The starting design was a helical minibinder of 64 residues, modelled against a NUDIX hydrolase from an unclassified Nocardiopsis.

Target sequence: MSDPVIDLCVVLFREDGWVLLGERQNTGFQDGRYAIPGGGLEPGESVAQGAARELYEEVGVTVDPDTLHCAHVTHHRAPNGRTRIGFFFTAPEWEGTPVNREPHLCARLAWKDPDDLPENTIPFAADVIARIRAGERFSAHGWD

Starting binder: MSEEERRKREYSRRLFKMLWHNRDYSGLSEEEILQKVKDYMVEEGLSDDVILELLKEFVAEMNR

Folding the sequences together gives this model.
Amino acid sequence: MSDPVIDLCVVLFREDGWVLLGERQNTGFQDGRYAIPGGGLEPGESVAQGAARELYEEVGVTVDPDTLHCAHVTHHRAPNGRTRIGFFFTAPEWEGTPVNREPHLCARLAWKDPDDLPENTIPFAADVIARIRAGERFSAHGWD
Amino acid sequence: MSEEERRKREYSRRLFKMLWHNRDYSGLSEEEILQKVKDYMVEEGLSDDVILELLKEFVAEMNR
């Protein structure tokens, strides 16, 4: 039995409440749609360290992993039966200005109003953002 | 190697890692993933020798 896949994200909320999203391209999955930037856990790091690393690699901003708040955890059962666990952190502050560091996989970064997300936002991402804003700490997907 | 080639190699590795990490969502097979990364590398103008080298690296990673 294989270990669950671990997904790591830092969800950036601007002072006005807008959330940072990235439009996928050339990934073969949900291209043309807005997603929360993130990636996978790598050997030798904690989930907070990995979330901070992915944020810098994709968006170019720096956070101290020890300041991250784990706002939401997802327990997802993929159609093929493989389990995924997603850690969604928020950051009280960060250094630097967001910049698209992966132009081959991300068409643009954009601040979006969470009360009026683009229609091409990935439904899972929109759901997680709404749950974070509502103060929900956990959600399960694909277990029914 | 040139800076341009180093960047293309890095982008190819990031593409492979992203496709491999998310294969549960996409439903792509191992062969489809390798073909997509290969197509990217060909379009970017990487030499046949570099493409073969990277594909061997990716296959090795898939087998870990």

The binder sat on its first helix. At one end, Tyr11 and Arg14 met the target loop bearing Glu102 and His104. Met18 lay in the middle, and His21, Asn22, Asp24 and Tyr25 gathered around target Arg84. All structures and effects here came from computational prediction, and real binding may differ.

## Mutant 1: Tyr11

With Tyr11 to Asn, predicted binding held steady. Asparagine kept both the packing against target His104 and the backbone hydrogen bond to it, so the ring seemed dispensable here. The starting design remained the incumbent, the best so far.

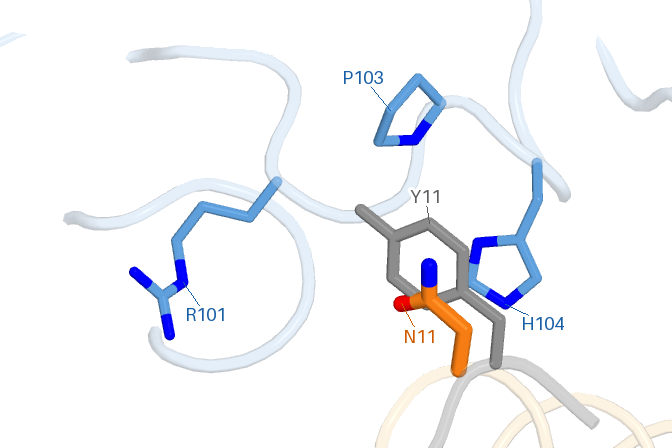
Tyr11 to Asn, with the old side chain gray, the new one orange, and target Arg101, Pro103 and His104 blue. The close-ups each come from a single predicted structure, whose polar contacts are dashed; the text counts only contacts that most of the models share.

## Mutant 2: Tyr40

Benchmarked against the incumbent, Tyr40 to Glu ranked lower for predicted binding. The tyrosine, on the second helix, had only grazed target His104, and the mutant could not be placed reliably, so the contacts left the loss unexplained.

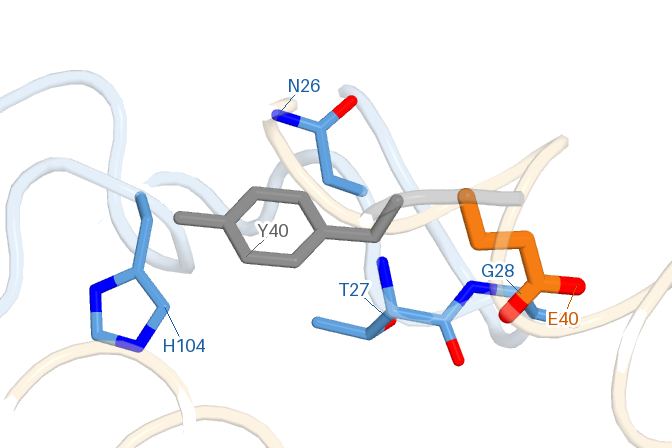
Tyr40 to Glu, overlaid on the earlier pose, near target Thr27 and His104.

## Mutant 3: Arg14

The Arg14 to Asp mutant was predicted to bind about as strongly. It traded a salt bridge with target Glu102 for a like-charge approach, but gained a hydrogen bond to target His104 and escaped the positive charge of target Arg101. These effects may have cancelled, and Arg14 stayed.

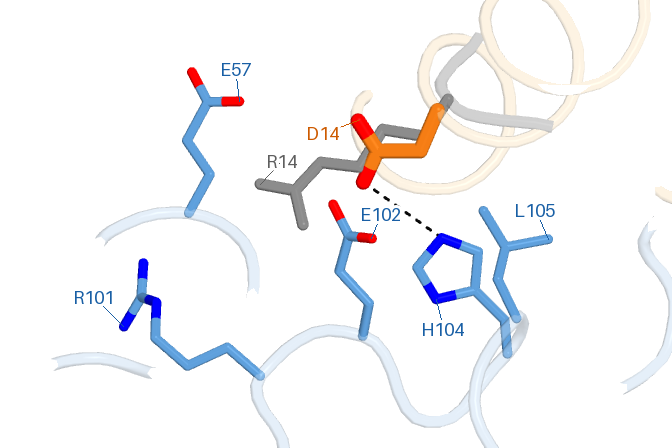
Arg14 to Asp beside target Arg101, Glu102 and His104.

## Mutant 4: Met18 and Tyr25

With Met18 to Arg and Tyr25 to Lys, predicted binding improved greatly. Methionine had rested on target Thr27 and Leu105. Arginine kept the leucine contact and formed salt bridges with target Glu54, Glu57, Glu58 and Glu102, an acidic cluster well suited to its long, positive side chain.

Lys25 still lay against target Phe29 and Arg84, but lost the tyrosine's contact with target His76 and its hydrogen bond to Arg84. This mutant alone could not apportion the credit, and both edits entered the new incumbent.

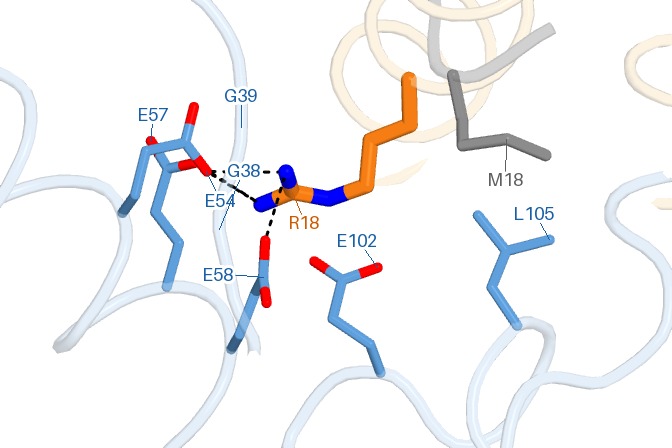
Met18 to Arg among target Glu54, Glu57, Glu58, Glu102 and Leu105.

## Mutant 5: Leu15

Against the incumbent, Leu15 to Glu ranked far lower for predicted binding. Leucine had nestled against target His104 and Leu105, whereas the mutant had no dependable pose. A charge was probably costly on that largely nonpolar patch.

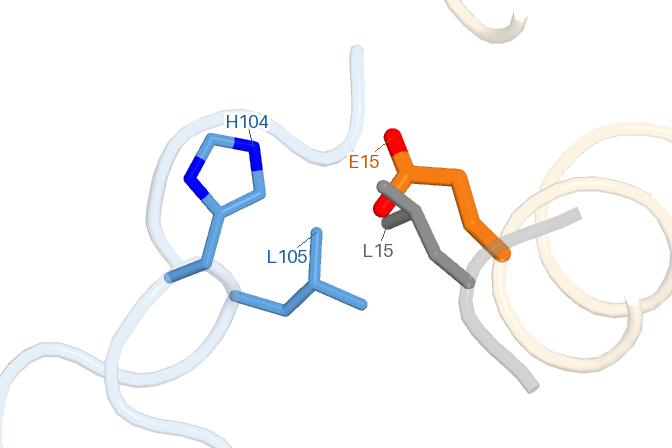
Leu15 to Glu beside target His104 and Leu105.

## Mutant 6: Lys25 and Leu28

The mutant combining Lys25 to Tyr and Leu28 to Met was expected to bind far less strongly. Tyrosine added hydrogen bonds to target His76 and Arg84, while binder position 28, in a loop, merely brushed target Thr27 either way. The richer contacts did not explain the fall.

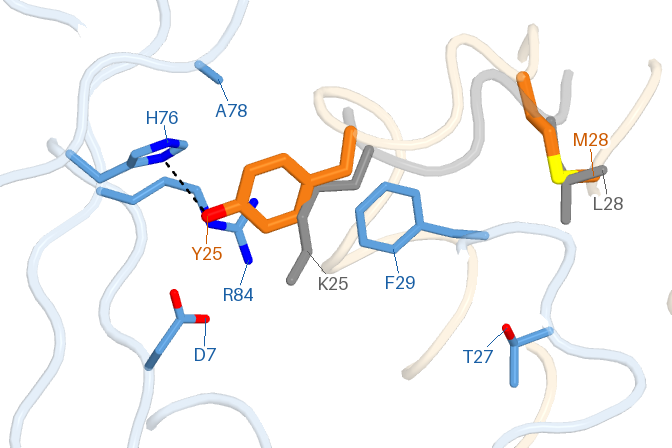
Lys25 to Tyr and Leu28 to Met, with target Thr27, Phe29, His76 and Arg84.

## Mutant 7: Asn22

With Asn22 to Asp, modelled binding improved. A hydrogen bond to target Arg84 became a salt bridge with little change in side-chain shape, which apparently outweighed the nearby negative charge of target Asp7. The edit was carried forward.

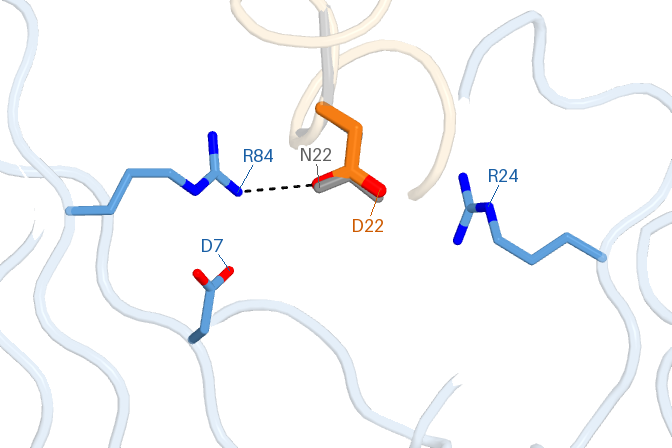
Asn22 to Asp near target Asp7, Arg24 and Arg84.

## Mutant 8: Leu15

Compared with the incumbent, Leu15 to Met ranked higher for predicted binding. Methionine kept the contact with target Leu105 and gave up the one with target His104. Its flexible, nonpolar chain may have fitted more comfortably, though the contacts alone did not show why. Met15 joined the incumbent.

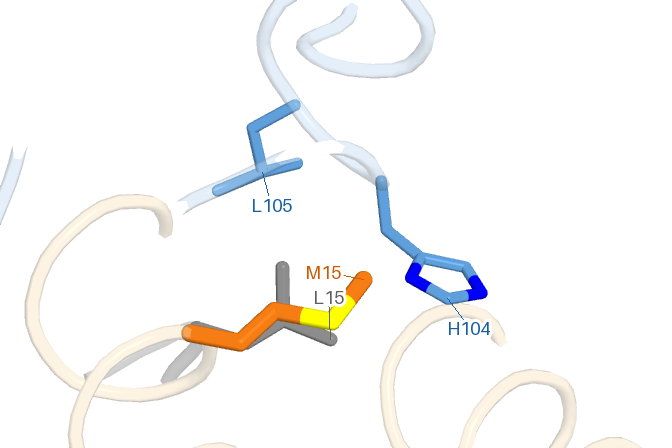
Leu15 to Met beside target His104 and Leu105.

## Mutant 9: Lys56

The Lys56 to Glu mutant was expected to bind about as strongly. Neither residue made lasting contact with the target from the third helix, which probably made the charge reversal immaterial. It was not kept.

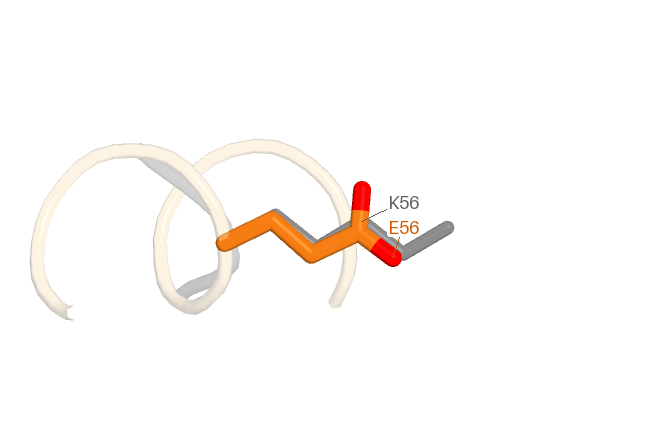
Lys56 to Glu, with no target residue near enough to draw.

## Mutant 10: His21 and Asp22

With His21 to Arg and Asp22 to Asn, predicted binding weakened sharply. Histidine had touched target Val5 and Gly40 and hydrogen-bonded to target Asp7 and Arg84. Arginine retained only Gly40 of these and paired with target Glu42. Meanwhile, Asn22 reduced the Arg84 salt bridge to a hydrogen bond, undoing an earlier gain, so both edits may have contributed.

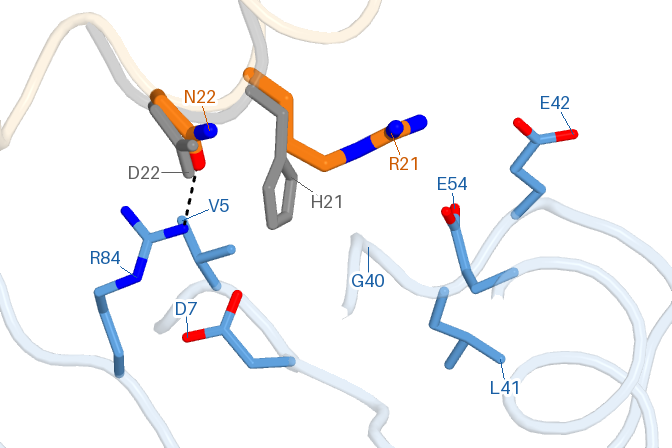
His21 to Arg and Asp22 to Asn, with target Val5, Asp7, Gly40, Glu42 and Arg84.

## Mutant 11: Tyr11 and Asp22

Set against the incumbent, Tyr11 to Phe with Asp22 to Ser ranked lower for computed binding. By now Tyr11 lay along the target loop, hydrogen-bonding to the backbone of its Glu102 and His104. Phenylalanine, lacking the hydroxyl, only skimmed target Arg101, and the neutral serine scarcely reached target Arg84. Either loss could have been responsible.

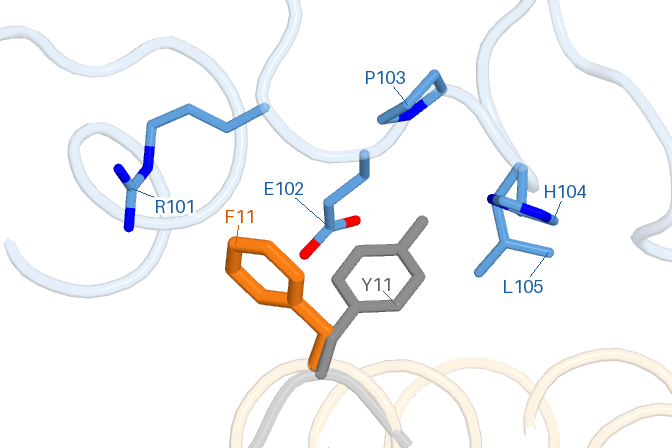
Tyr11 to Phe beside target residues Arg101 through Leu105.

## Mutant 12: Glu10

The Glu10 to Arg mutant was predicted to bind less strongly. Neither side chain steadily engaged the target, but binder Arg18 lost its salt bridges to target Glu54 and Glu57, while binder Arg14 picked up Glu54. The harm was plausibly indirect, through this rearrangement.

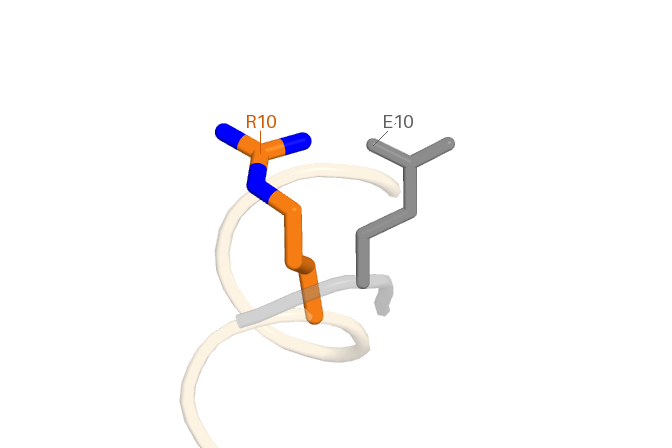
Glu10 to Arg, with no target residue within drawing range.

## Mutant 13: Asp24 and Leu28

With Asp24 to Gln and Leu28 to Asn, modelled binding weakened. Glutamine stayed against target Arg82 but, being neutral, lost the salt bridge to target Arg84. Asn28 gained a hydrogen bond to the backbone of target Thr27, which did not rescue the pair.

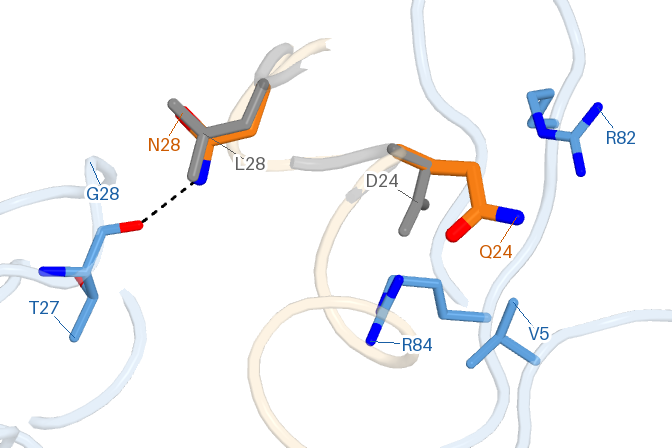
Asp24 to Gln and Leu28 to Asn, with target Thr27, Arg82 and Arg84.

## Mutant 14: Asp24

Benchmarked against the incumbent, Asp24 to Gln alone ranked lower for predicted binding. Again the contact with target Arg82 survived and the bridge to target Arg84 vanished. This edit was therefore enough to cause a loss, most likely by removing the charge.

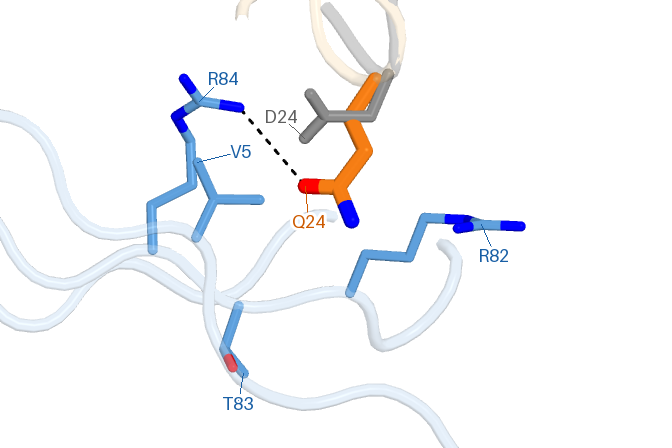
Asp24 to Gln beside target Arg82 and Arg84.

## Mutant 15: Arg18

The Arg18 to Tyr mutant was expected to bind less strongly. Tyrosine rested on target Thr27 and Leu105 and hydrogen-bonded to target Arg24, which also gained a salt bridge from binder Asp22. These apparently could not replace arginine's pairing with the glutamate cluster.

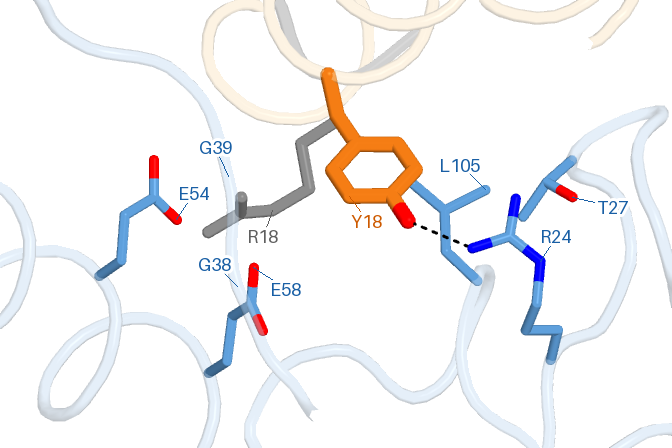
Arg18 to Tyr among target Arg24, Thr27, Glu54, Glu58 and Leu105.

## Mutant 16: Ser26

With Ser26 to Asp, predicted binding fell steeply. Serine had sat against target Gly28, whereas aspartate met target Phe29 and bridged to target Arg24. Binder Lys25 lost its hold on Phe29, and binder Arg18 lost its bridge to target Glu57 and its packing against target Glu102. The new pairing seemed to come at the expense of established contacts.

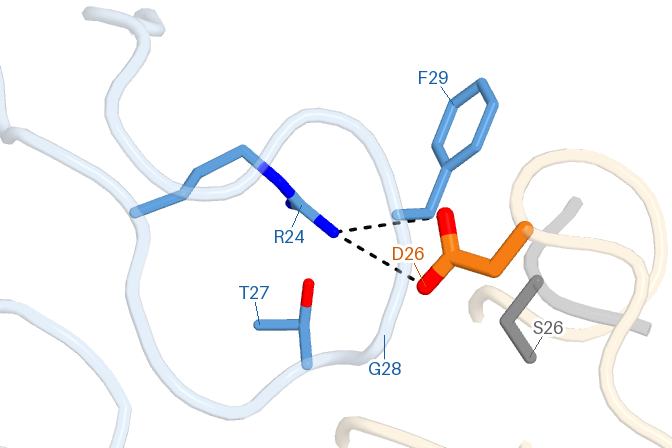
Ser26 to Asp near target Arg24, Gly28 and Phe29.

## Mutant 17: Lys25

Relative to the incumbent, Lys25 to Tyr alone ranked far lower for computed binding. Tyrosine spread onto target His76, Ala78 and Pro79 and replaced a like-charge approach to target Arg84 with a hydrogen bond. This single edit showed that lysine mattered to the prediction, although the contacts offered no clear reason.

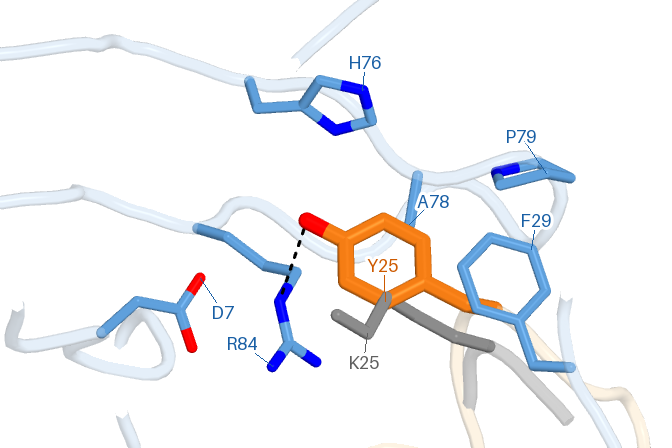
Lys25 to Tyr among target Phe29, His76, Ala78, Pro79 and Arg84.

## Mutant 18: Arg14 and Arg18

The mutant carrying Arg14 to Lys and Arg18 to His was predicted to bind far less strongly. Lys14 bridged to target Glu57 instead of Glu102. His18, shorter and mostly neutral, offered hydrogen bonds to target Glu58 and Glu102 in place of the salt-bridge network. Losing that network was a likely cause, but the edits were not separated.

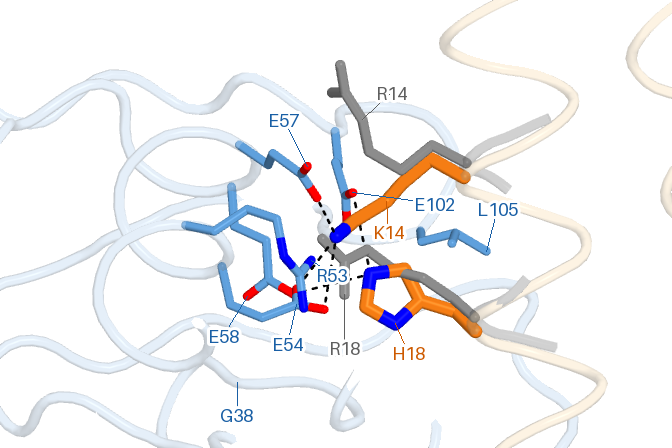
Arg14 to Lys and Arg18 to His, with target Glu54, Glu57, Glu58 and Glu102.

## Mutant 19: Leu19

With Leu19 to Val, modelled binding weakened. Both residues touched target Thr27, but packing was lost between binder Arg18 and target Glu102, and between binder Ser26 and target Gly28. Valine, shorter and less suited to a helix, may have altered how the binder sat.

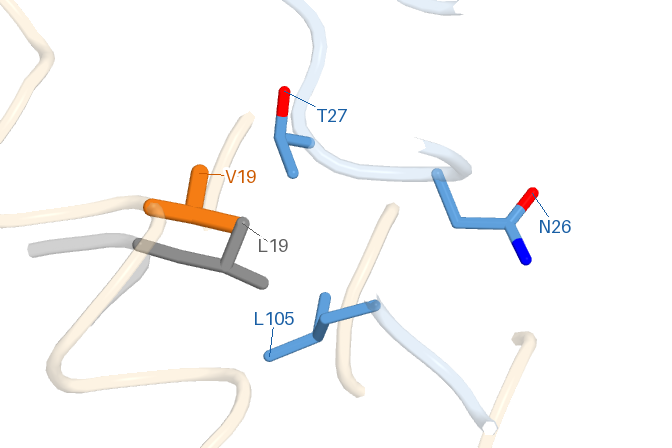
Leu19 to Val near target Asn26, Thr27 and Leu105.

## The final design

The best design was mutant 8, carrying Leu15 to Met, Met18 to Arg, Asn22 to Asp and Tyr25 to Lys. It ranked far above the start for predicted binding, with a confidently modelled interface.

Final binder: MSEEERRKREYSRRMFKRLWHDRDKSGLSEEEILQKVKDYMVEEGLSDDVILELLKEFVAEMNR

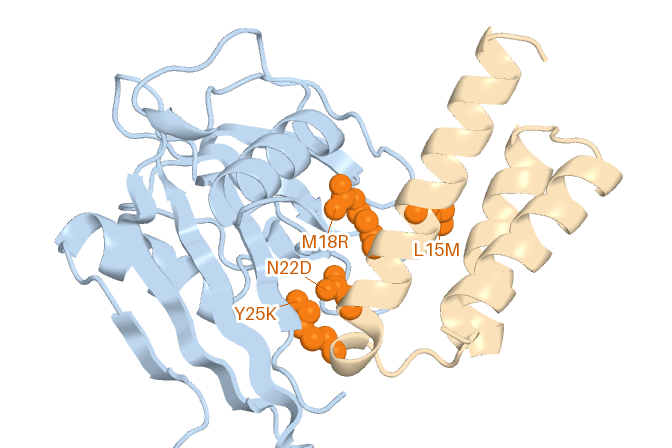
The final complex, with the target pale blue, the binder pale orange and the changed side chains as orange spheres.

The predictions favored a first helix matched to two oppositely charged regions of the target: Arg18 for the glutamate cluster, and Asp22 and Asp24 for target Arg84. They also favored a nonpolar residue at binder position 15, methionine over leucine, against target Leu105. Along the same helix they preferred leucine to valine at 19, lysine to tyrosine at 25, and the small serine to aspartate at 26. Binder His21 and Tyr40 looked worth keeping on less clear evidence, while positions 11 and 14 tolerated certain polar replacements in the starting design.

The predictions disfavored acids at binder positions 15, 26 and 40, arginine at 10, and removing the charge at 18 or 24. Extra contacts were no guarantee of improvement, and new salt bridges to target Arg24 appeared only in mutants with weaker predicted binding.